The target is a phage head-tail adaptor, a type of protein that helps join a phage's capsid to its tail; the sequence used here may be just one domain of it. Its binding site combines a largely nonpolar helical face, neighboring strands and a charged loop. The binder is a 123-residue nanobody, numbered sequentially along the chain rather than by an antibody scheme.

Target sequence: MQHAFERAVSCLFARLGVHGTYRLADGREIATRFISKQADVVEAFGESRLALATHRFDVLASTVPTPRDGERFTVNGQTYQVVGEPLADRDRLIWTLTGAPV

Starting nanobody: QVQLQESGGGLVQAGGSLRLSCAASERLSSDYSVGWFRQAPGREREFLAQILLKYNLPYYAESVKDRTTISRDNAKNTVYLEMNNLNADDTGIYFCAAANRTGKLTEEKVDYWGQGTQVTVSS

This is the structural model for those sequences.
Amino acid sequence: MQHAFERAVSCLFARLGVHGTYRLADGREIATRFISKQADVVEAFGESRLALATHRFDVLASTVPTPRDGERFTVNGQTYQVVGEPLADRDRLIWTLTGAPV
Amino acid sequence: QVQLQESGGGLVQAGGSLRLSCAASERLSSDYSVGWFRQAPGREREFLAQILLKYNLPYYAESVKDRTTISRDNAKNTVYLEMNNLNADDTGIYFCAAANRTGKLTEEKVDYWGQGTQVTVSS
């Protein structure tokens, strides 16, 4: 893995991401940045019809290496529970989490 | 099956610019990276630039970053490579590449290659 490219991705999260915390099953909390995919909610259904229960967030695998179904995270004061298996890309740089507000 | 078609190659004078287009035969999901490689005569194919579609995040090879821009249009089916201040070392076949991944593209990680377009820089 090239270090320069990894730094570019980290800078992206520093620029676009929102501070939050991820709570692991063992109780540790990790401060990291999340990139929200809330545009999917608007894109899919417009207003607030059916998409309000599902939110997607990207997080760096370097900070949260093994997210799990059922774990929780907080972004902008809202806590979410991870629903289903987090999705990693083929390079395992970024996790995509589906979160339900709790 | 995604097919990639390059265009915009040809003869360019030294000091000039090129603008290449890569059109995909179908809409690529946002999880794709699209990039450009080139192969000069007698050399290995080298990475030039890529764009990660989900964040519109460009990344450039250090050797060309000061004179190269990668971008895409709003339709998201076409990716462009612009390169300025061309010299004879820029002569070669330019290939569009796409892969369903977010990391740095290497020749081994590409899922789809274009056929390539010849760029020739003359003095």

All structures and binding outcomes here are computed, not measured. Each mutant is built from and compared with the reference, the best design up to that point.

Thr102Ile: binding is predicted to improve over the reference. In the binder's CDR3, Thr102 makes two hydrogen bonds to target Asp89 and rests against Asp89 and Ile94. Isoleucine gives up both bonds, keeps the packing and also reaches target Leu93. Extra nonpolar contact apparently outweighs the polar bonds lost, and Ile102 enters the reference.

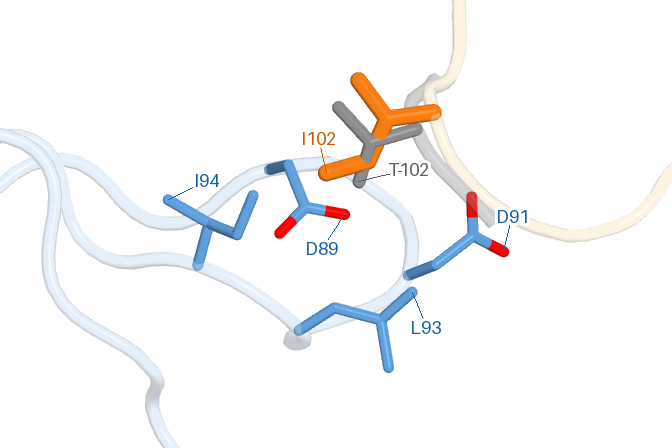
Thr102Ile beside target Asp89, Asp91, Leu93 and Ile94, with the old side chain in gray, the new one in orange and target residues in blue. Here and below, any dashes link polar atoms that lie close in one sampled model; the text counts only contacts that most of the models share.

Against the reference, Arg101Ser likely loses heavily on predicted binding. Arg101 of CDR3 lies along target Arg90 and Asp91 and forms a salt bridge with the aspartate. With serine, no reliable bound structure emerges. The arginine's reach and charge seem to be worth more than any repulsion from Arg90.

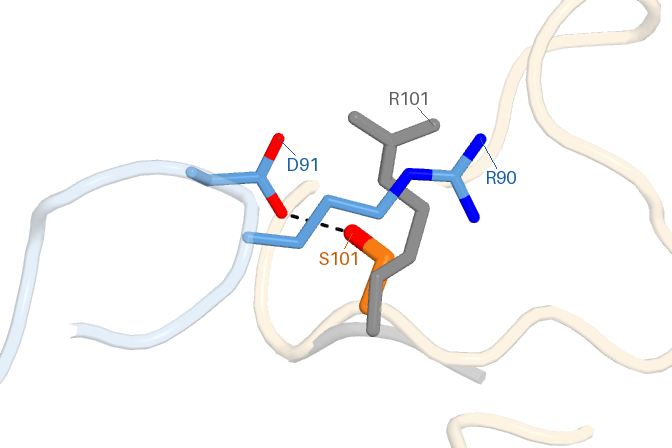
Arg101Ser near target Arg90 and Asp91.

With Gln50Gly+Tyr55Leu, the binder is expected to fall far short of the reference. In CDR2, Gln50 only grazes target Phe5, whereas Tyr55 packs against target Leu12, Ile35 and Ile94 and hydrogen-bonds to Asp58. The mutant cannot be placed on the target with confidence. The tyrosine has more contacts to lose, but the pair does not separate the two effects.

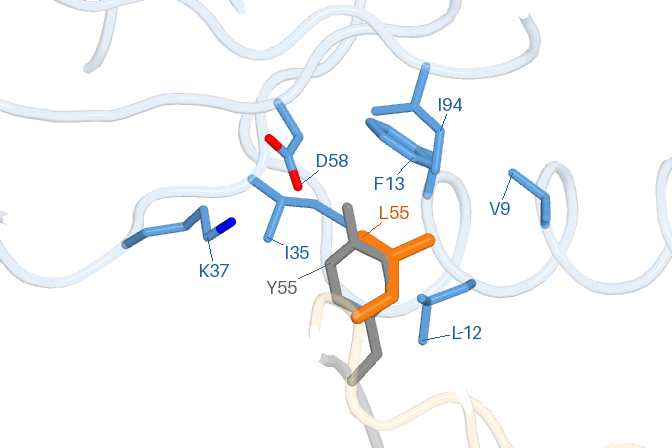
Tyr55Leu among target Val9, Leu12, Phe13, Ile35, Lys37, Asp58 and Ile94.

Lys54Arg+Lys104Phe: modelled binding improves. In CDR2, Arg54 retains the lysine's salt bridge to target Asp58 and hydrogen bond to Thr96, while shedding its contacts with the like-charged Lys37. In CDR3, Phe104 covers target Met1 and Gln2 as well as Phe5, the only residue Lys104 touched. Elsewhere, binder Gln50 settles against Phe5 and Tyr55 reaches target Phe13, although Ile102 leaves Leu93. Either substitution could be responsible, and both are carried forward.

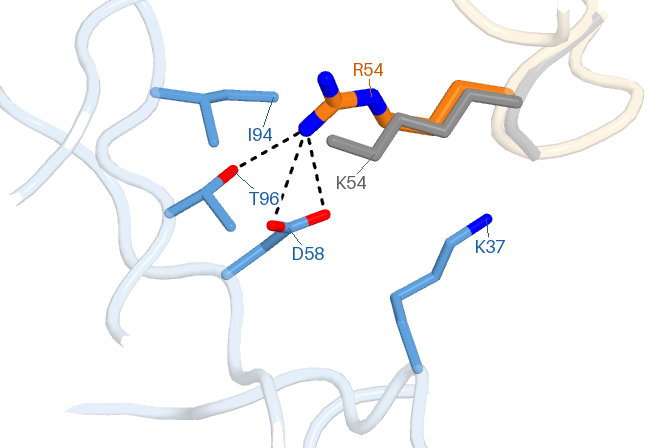
Lys54Arg with target Lys37, Asp58, Ile94 and Thr96.

Arg101His+Phe104Tyr likely loses to the reference in predicted binding. His101 touches and hydrogen-bonds to target Arg90, but the salt bridge to Asp91 is gone. Tyr104 keeps the phenylalanine's packing and adds a backbone hydrogen bond to Asp91. Meanwhile, binder Asn100 and Gly103 lose their backbone bonds to this target loop, and Tyr55 loses Phe13. A weakened hold on the loop is a plausible cause.

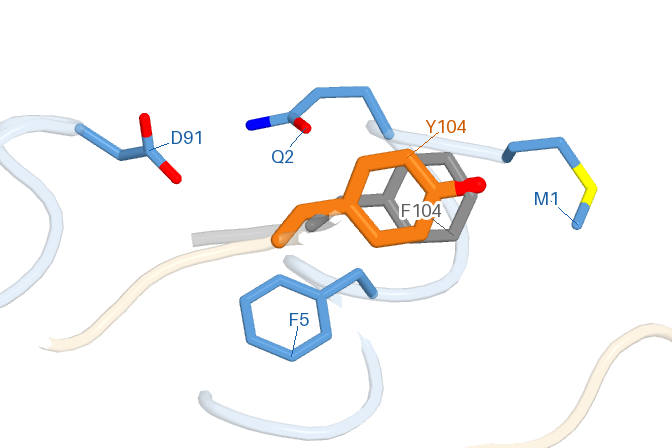
Phe104Tyr with target Met1, Gln2, Phe5 and Asp91.

Carrying Phe104Leu, the binder is expected to track the reference closely. Leucine touches the same target residues, Met1, Gln2 and Phe5, so an aromatic ring appears unnecessary here. A tie does not replace the reference, and Phe104 stays.

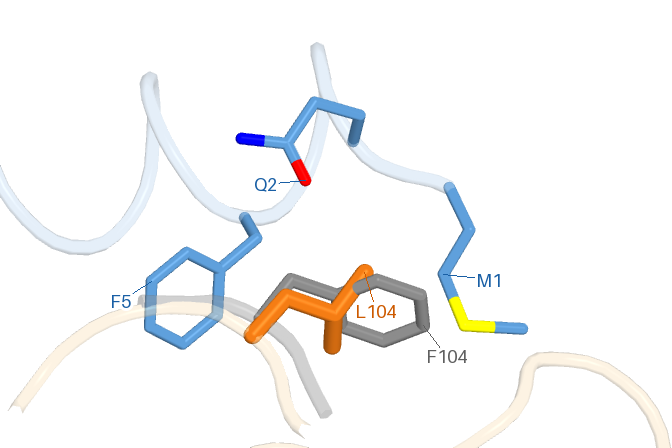
Phe104Leu against target Met1, Gln2 and Phe5.

Tyr55Phe: predicted binding deteriorates. The ring still packs against target Leu12, Phe13, Ile35 and Ile94, but without a hydroxyl it cannot hydrogen-bond to Asp58. This clean comparison suggests that the bond matters, perhaps because a carboxylate beside so much nonpolar surface needs a polar partner.

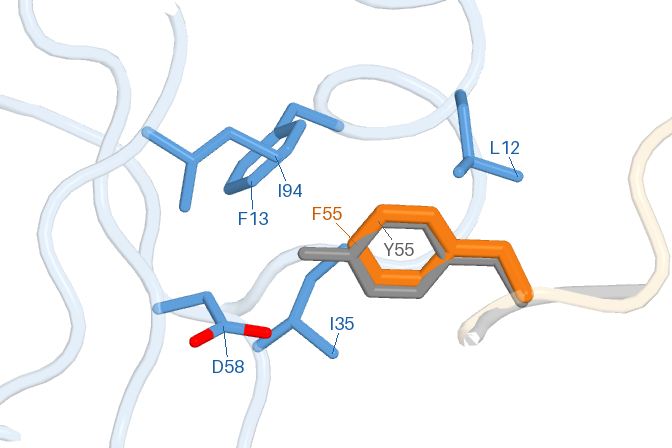
Tyr55Phe among target Leu12, Phe13, Ile35, Asp58 and Ile94.

Against the reference, Tyr59Leu likely suffers a large loss in modelled binding. Tyr59 of CDR2 lies across Ala4, Phe5 and Ala8 of the target helix and hydrogen-bonds to the backbone of Met1. Leucine retains only the Phe5 contact. The small alanines probably leave a shallow surface that a broad ring covers better than a short, branched chain.

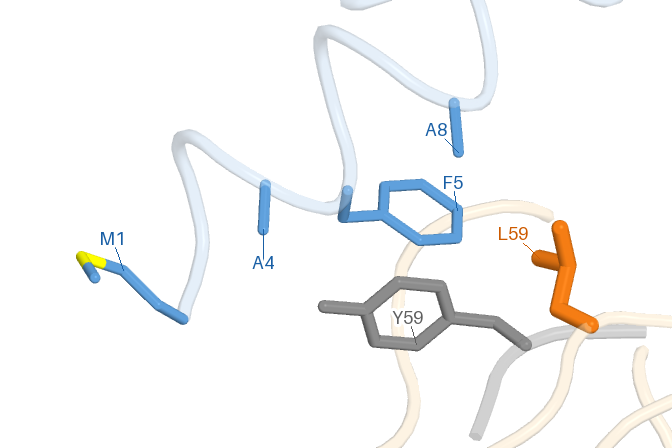
Tyr59Leu beside target Met1, Ala4, Phe5 and Ala8.

With Tyr59Trp, the binder is predicted to keep pace with the reference. Tryptophan covers target Ala4, Phe5 and Ala8 without bonding to Met1. Elsewhere, binder Asp31 gains a salt bridge to target Lys37 and Ile102 regains Leu93, while Leu57 loses target Val9. Ring coverage seems more important than that particular hydrogen bond. Tyr59 is retained.

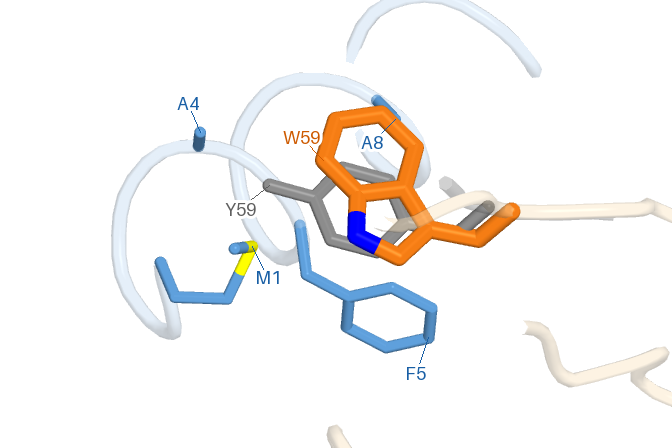
Tyr59Trp beside target Met1, Ala4, Phe5 and Ala8.

Gly103His+Phe104Tyr: computed binding deteriorates sharply. In the reference, Gly103 of CDR3 makes a backbone hydrogen bond to target Asp91, and Phe104 covers the start of the target chain. The mutant yields no dependable complex. Histidine may crowd the loop or disfavor a backbone shape that glycine allows, though this pair alone cannot establish that.

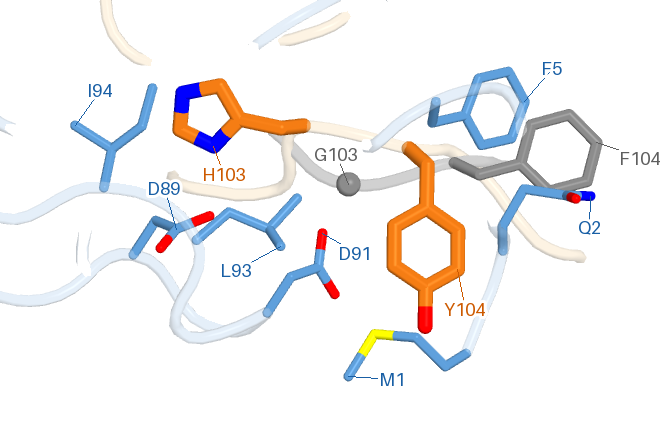
Gly103His+Phe104Tyr near target Met1, Gln2, Phe5, Asp89, Asp91, Leu93 and Ile94.

Against the reference, Tyr55Gln likely loses by a wide margin in predicted binding. No convincing bound arrangement is found. Glutamine can donate hydrogen bonds, but it probably lacks both the tyrosine's reach toward target Asp58 and its flat surface for Leu12, Phe13, Ile35 and Ile94.

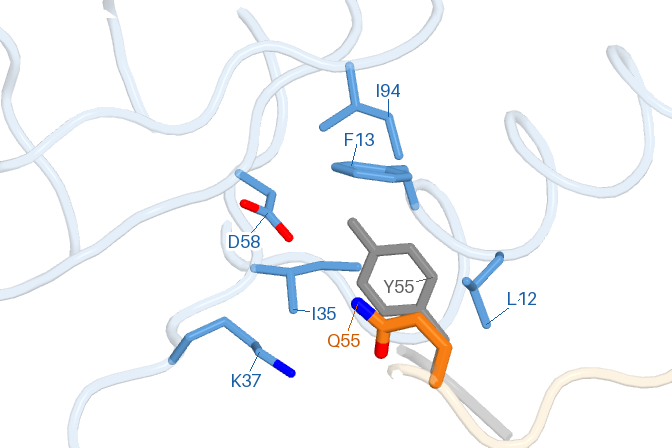
Tyr55Gln, overlaid on the earlier design's pose, among target Leu12, Phe13, Ile35, Lys37, Asp58 and Ile94.

With Leu57Phe, the binder is expected to outbind the reference. This CDR2 residue keeps its contact with target Leu12 and exchanges Val9 for Ala8, while the nearby binder Tyr59 gains a hydrogen bond to the backbone of target Phe5. The larger, flatter side chain may seat CDR2 more snugly along the helix. Phe57 joins the reference.

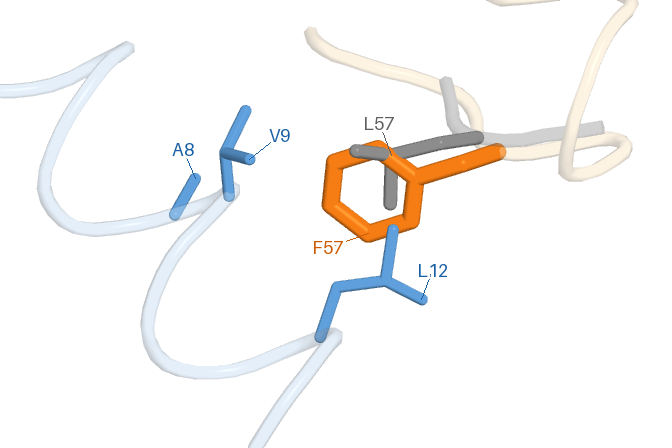
Leu57Phe against target Ala8, Val9 and Leu12.

Phe104Tyr: predicted binding holds steady. Tyrosine makes the same contacts with target Met1, Gln2 and Phe5, and Phe104 is kept. Although the reference has since acquired Phe57, this neutral result points to Arg101His and Gly103His as the likely causes of loss in the two earlier pairs containing Tyr104.

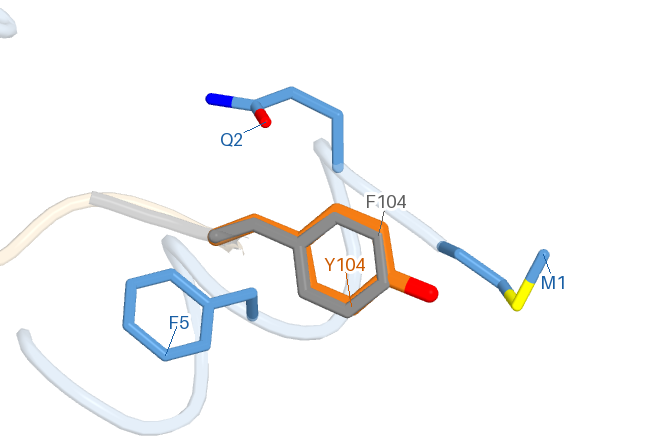
Phe104Tyr against target Met1, Gln2 and Phe5.

Against the reference, Gly103Glu+Asp111Gly likely loses badly in modelled binding. Glu103 forms a salt bridge with target Arg90, but it gives up the backbone bond to Asp91 and brings a negative charge close to that aspartate. Gly111, also in CDR3, cannot maintain Asp111's own bridge to Arg90. Binder Arg54 now touches target Lys37, but Gln50, Tyr55 and Asn100 each lose a contact. One salt bridge has thus been traded for another at an apparent cost to the wider fit, with neither substitution isolated as the cause.

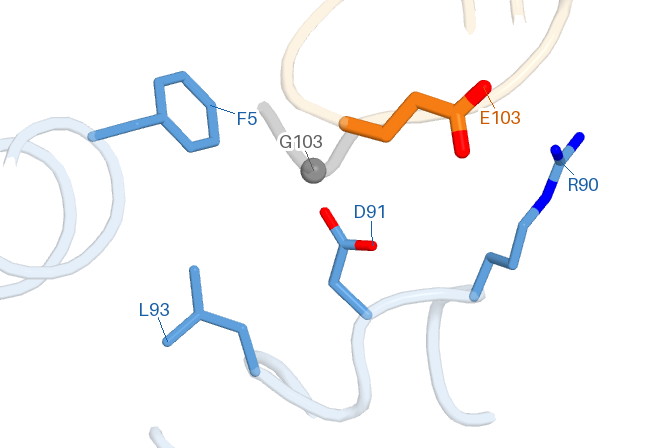
Gly103Glu near target Phe5, Arg90, Asp91 and Leu93.

With Leu52Ile, the binder is expected to match the reference. Both isomers pack against target Phe5 from CDR2, so the position of the branch seems to matter little. Leu52 remains.

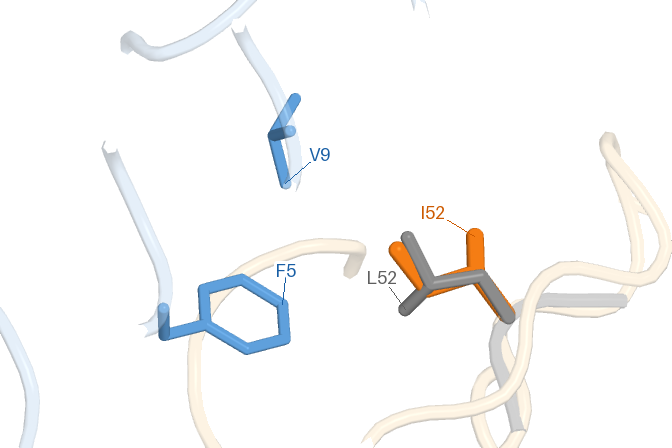
Leu52Ile beside target Phe5 and Val9.

Phe104Lys: computed binding is essentially unchanged. Restoring the original lysine drops the contacts with target Met1 and Gln2 and leaves only Phe5, presumably met by the lysine's methylene groups. The extra contacts therefore seem to add little, which suggests that Lys54Arg supplied the earlier joint gain, albeit in a design without Phe57. The reference keeps Phe104.

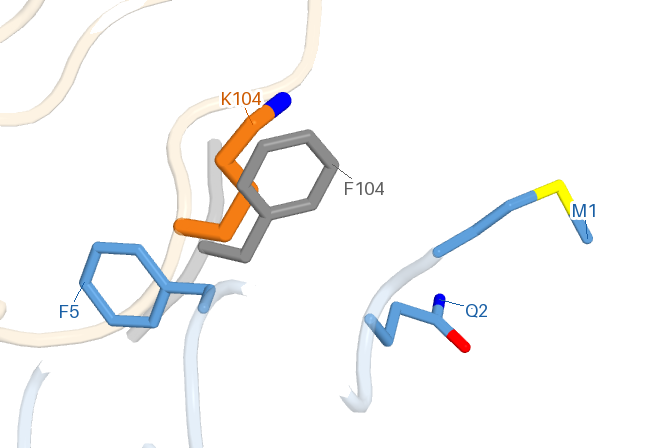
Phe104Lys against target Met1, Gln2 and Phe5.

Against the reference, Tyr55Val likely loses a great deal of predicted affinity. Valine touches only target Leu12, giving up Phe13, Ile35 and the hydrogen bond to Asp58. It lacks both ring and hydroxyl, which may explain why it fares worse than phenylalanine did.

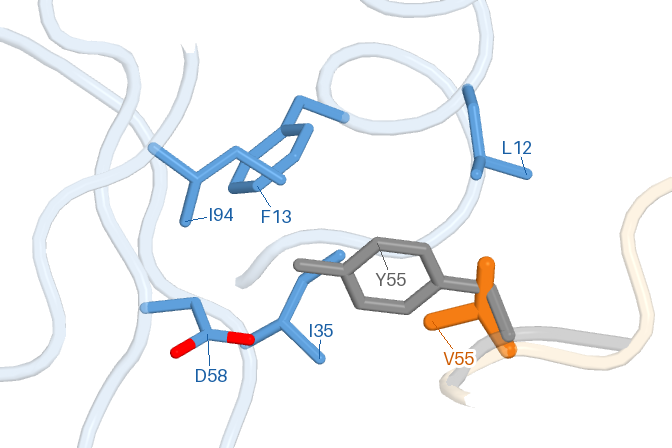
Tyr55Val among target Leu12, Phe13, Ile35, Asp58 and Ile94.

With Phe57Tyr+Phe104Lys, the binder is predicted to stay level with the reference. Tyr57 keeps target Leu12 but loses Ala8, and Lys104 again touches only Phe5. Binder Arg54 gains target Ile94, while Tyr59 loses Ala4 and its bond to the Phe5 backbone, and Lys109 loses its salt bridge to target Asp91. The contacts do not explain why these losses cost so little. Neither substitution is adopted.

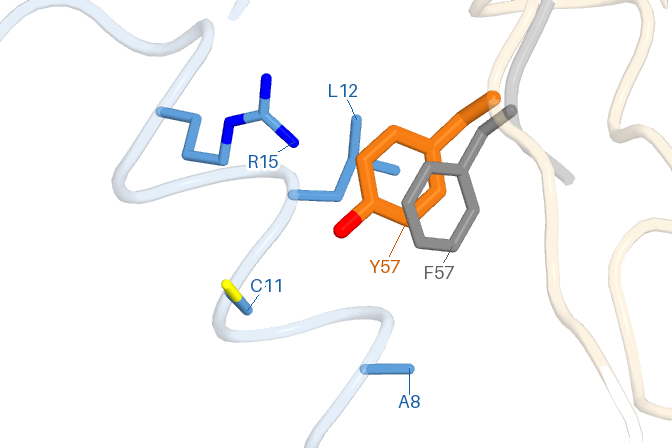
Phe57Tyr near target Ala8, Cys11, Leu12 and Arg15.

The best design overall is Lys54Arg+Leu57Phe+Thr102Ile+Lys104Phe, which has a confidently modelled interface and is predicted to bind far better than the starting nanobody.

Final nanobody: QVQLQESGGGLVQAGGSLRLSCAASERLSSDYSVGWFRQAPGREREFLAQILLRYNFPYYAESVKDRTTISRDNAKNTVYLEMNNLNADDTGIYFCAAANRIGFLTEEKVDYWGQGTQVTVSS

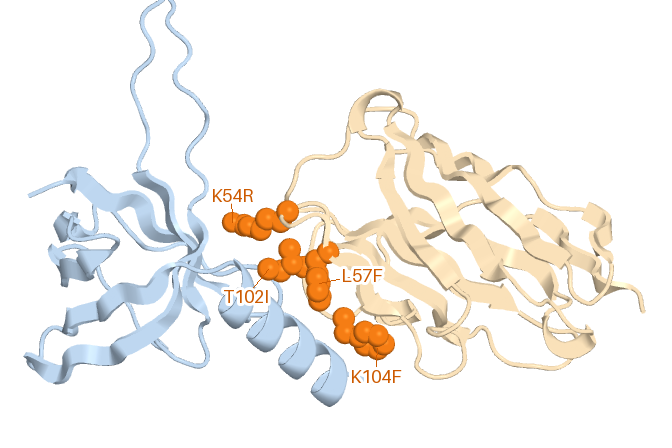
The final complex, with the target in pale blue, the binder in pale orange and the side chains that differ from the start as orange spheres.

For this target, the predictions favor aromatic rings on CDR2. Binder position 55 needs tyrosine, whose ring meets target Leu12, Phe13 and Ile35 while its hydroxyl bonds to Asp58. Position 59 needs a broad ring, tyrosine or tryptophan, over target Ala4, Phe5 and Ala8, and position 57 prefers phenylalanine to leucine against Leu12, with tyrosine apparently tolerated. Arginine is the likely preference at 54, paired with target Asp58 and Thr96.

Along the target's charged loop, the predictions favor binder Arg101 to bridge to Asp91 and a nonpolar isoleucine at 102 against Ile94. Gly103 and Asp111 are best preserved, although each was changed only as part of a pair. There is more freedom beside target Phe5, where position 52 accepts leucine or isoleucine and position 104 accepts phenylalanine, tyrosine, leucine or lysine. The changes to avoid are those that remove the ring at 55 or 59, the hydroxyl at 55 or the long positive side chain at 101, and probably those that add bulk or negative charge at 103.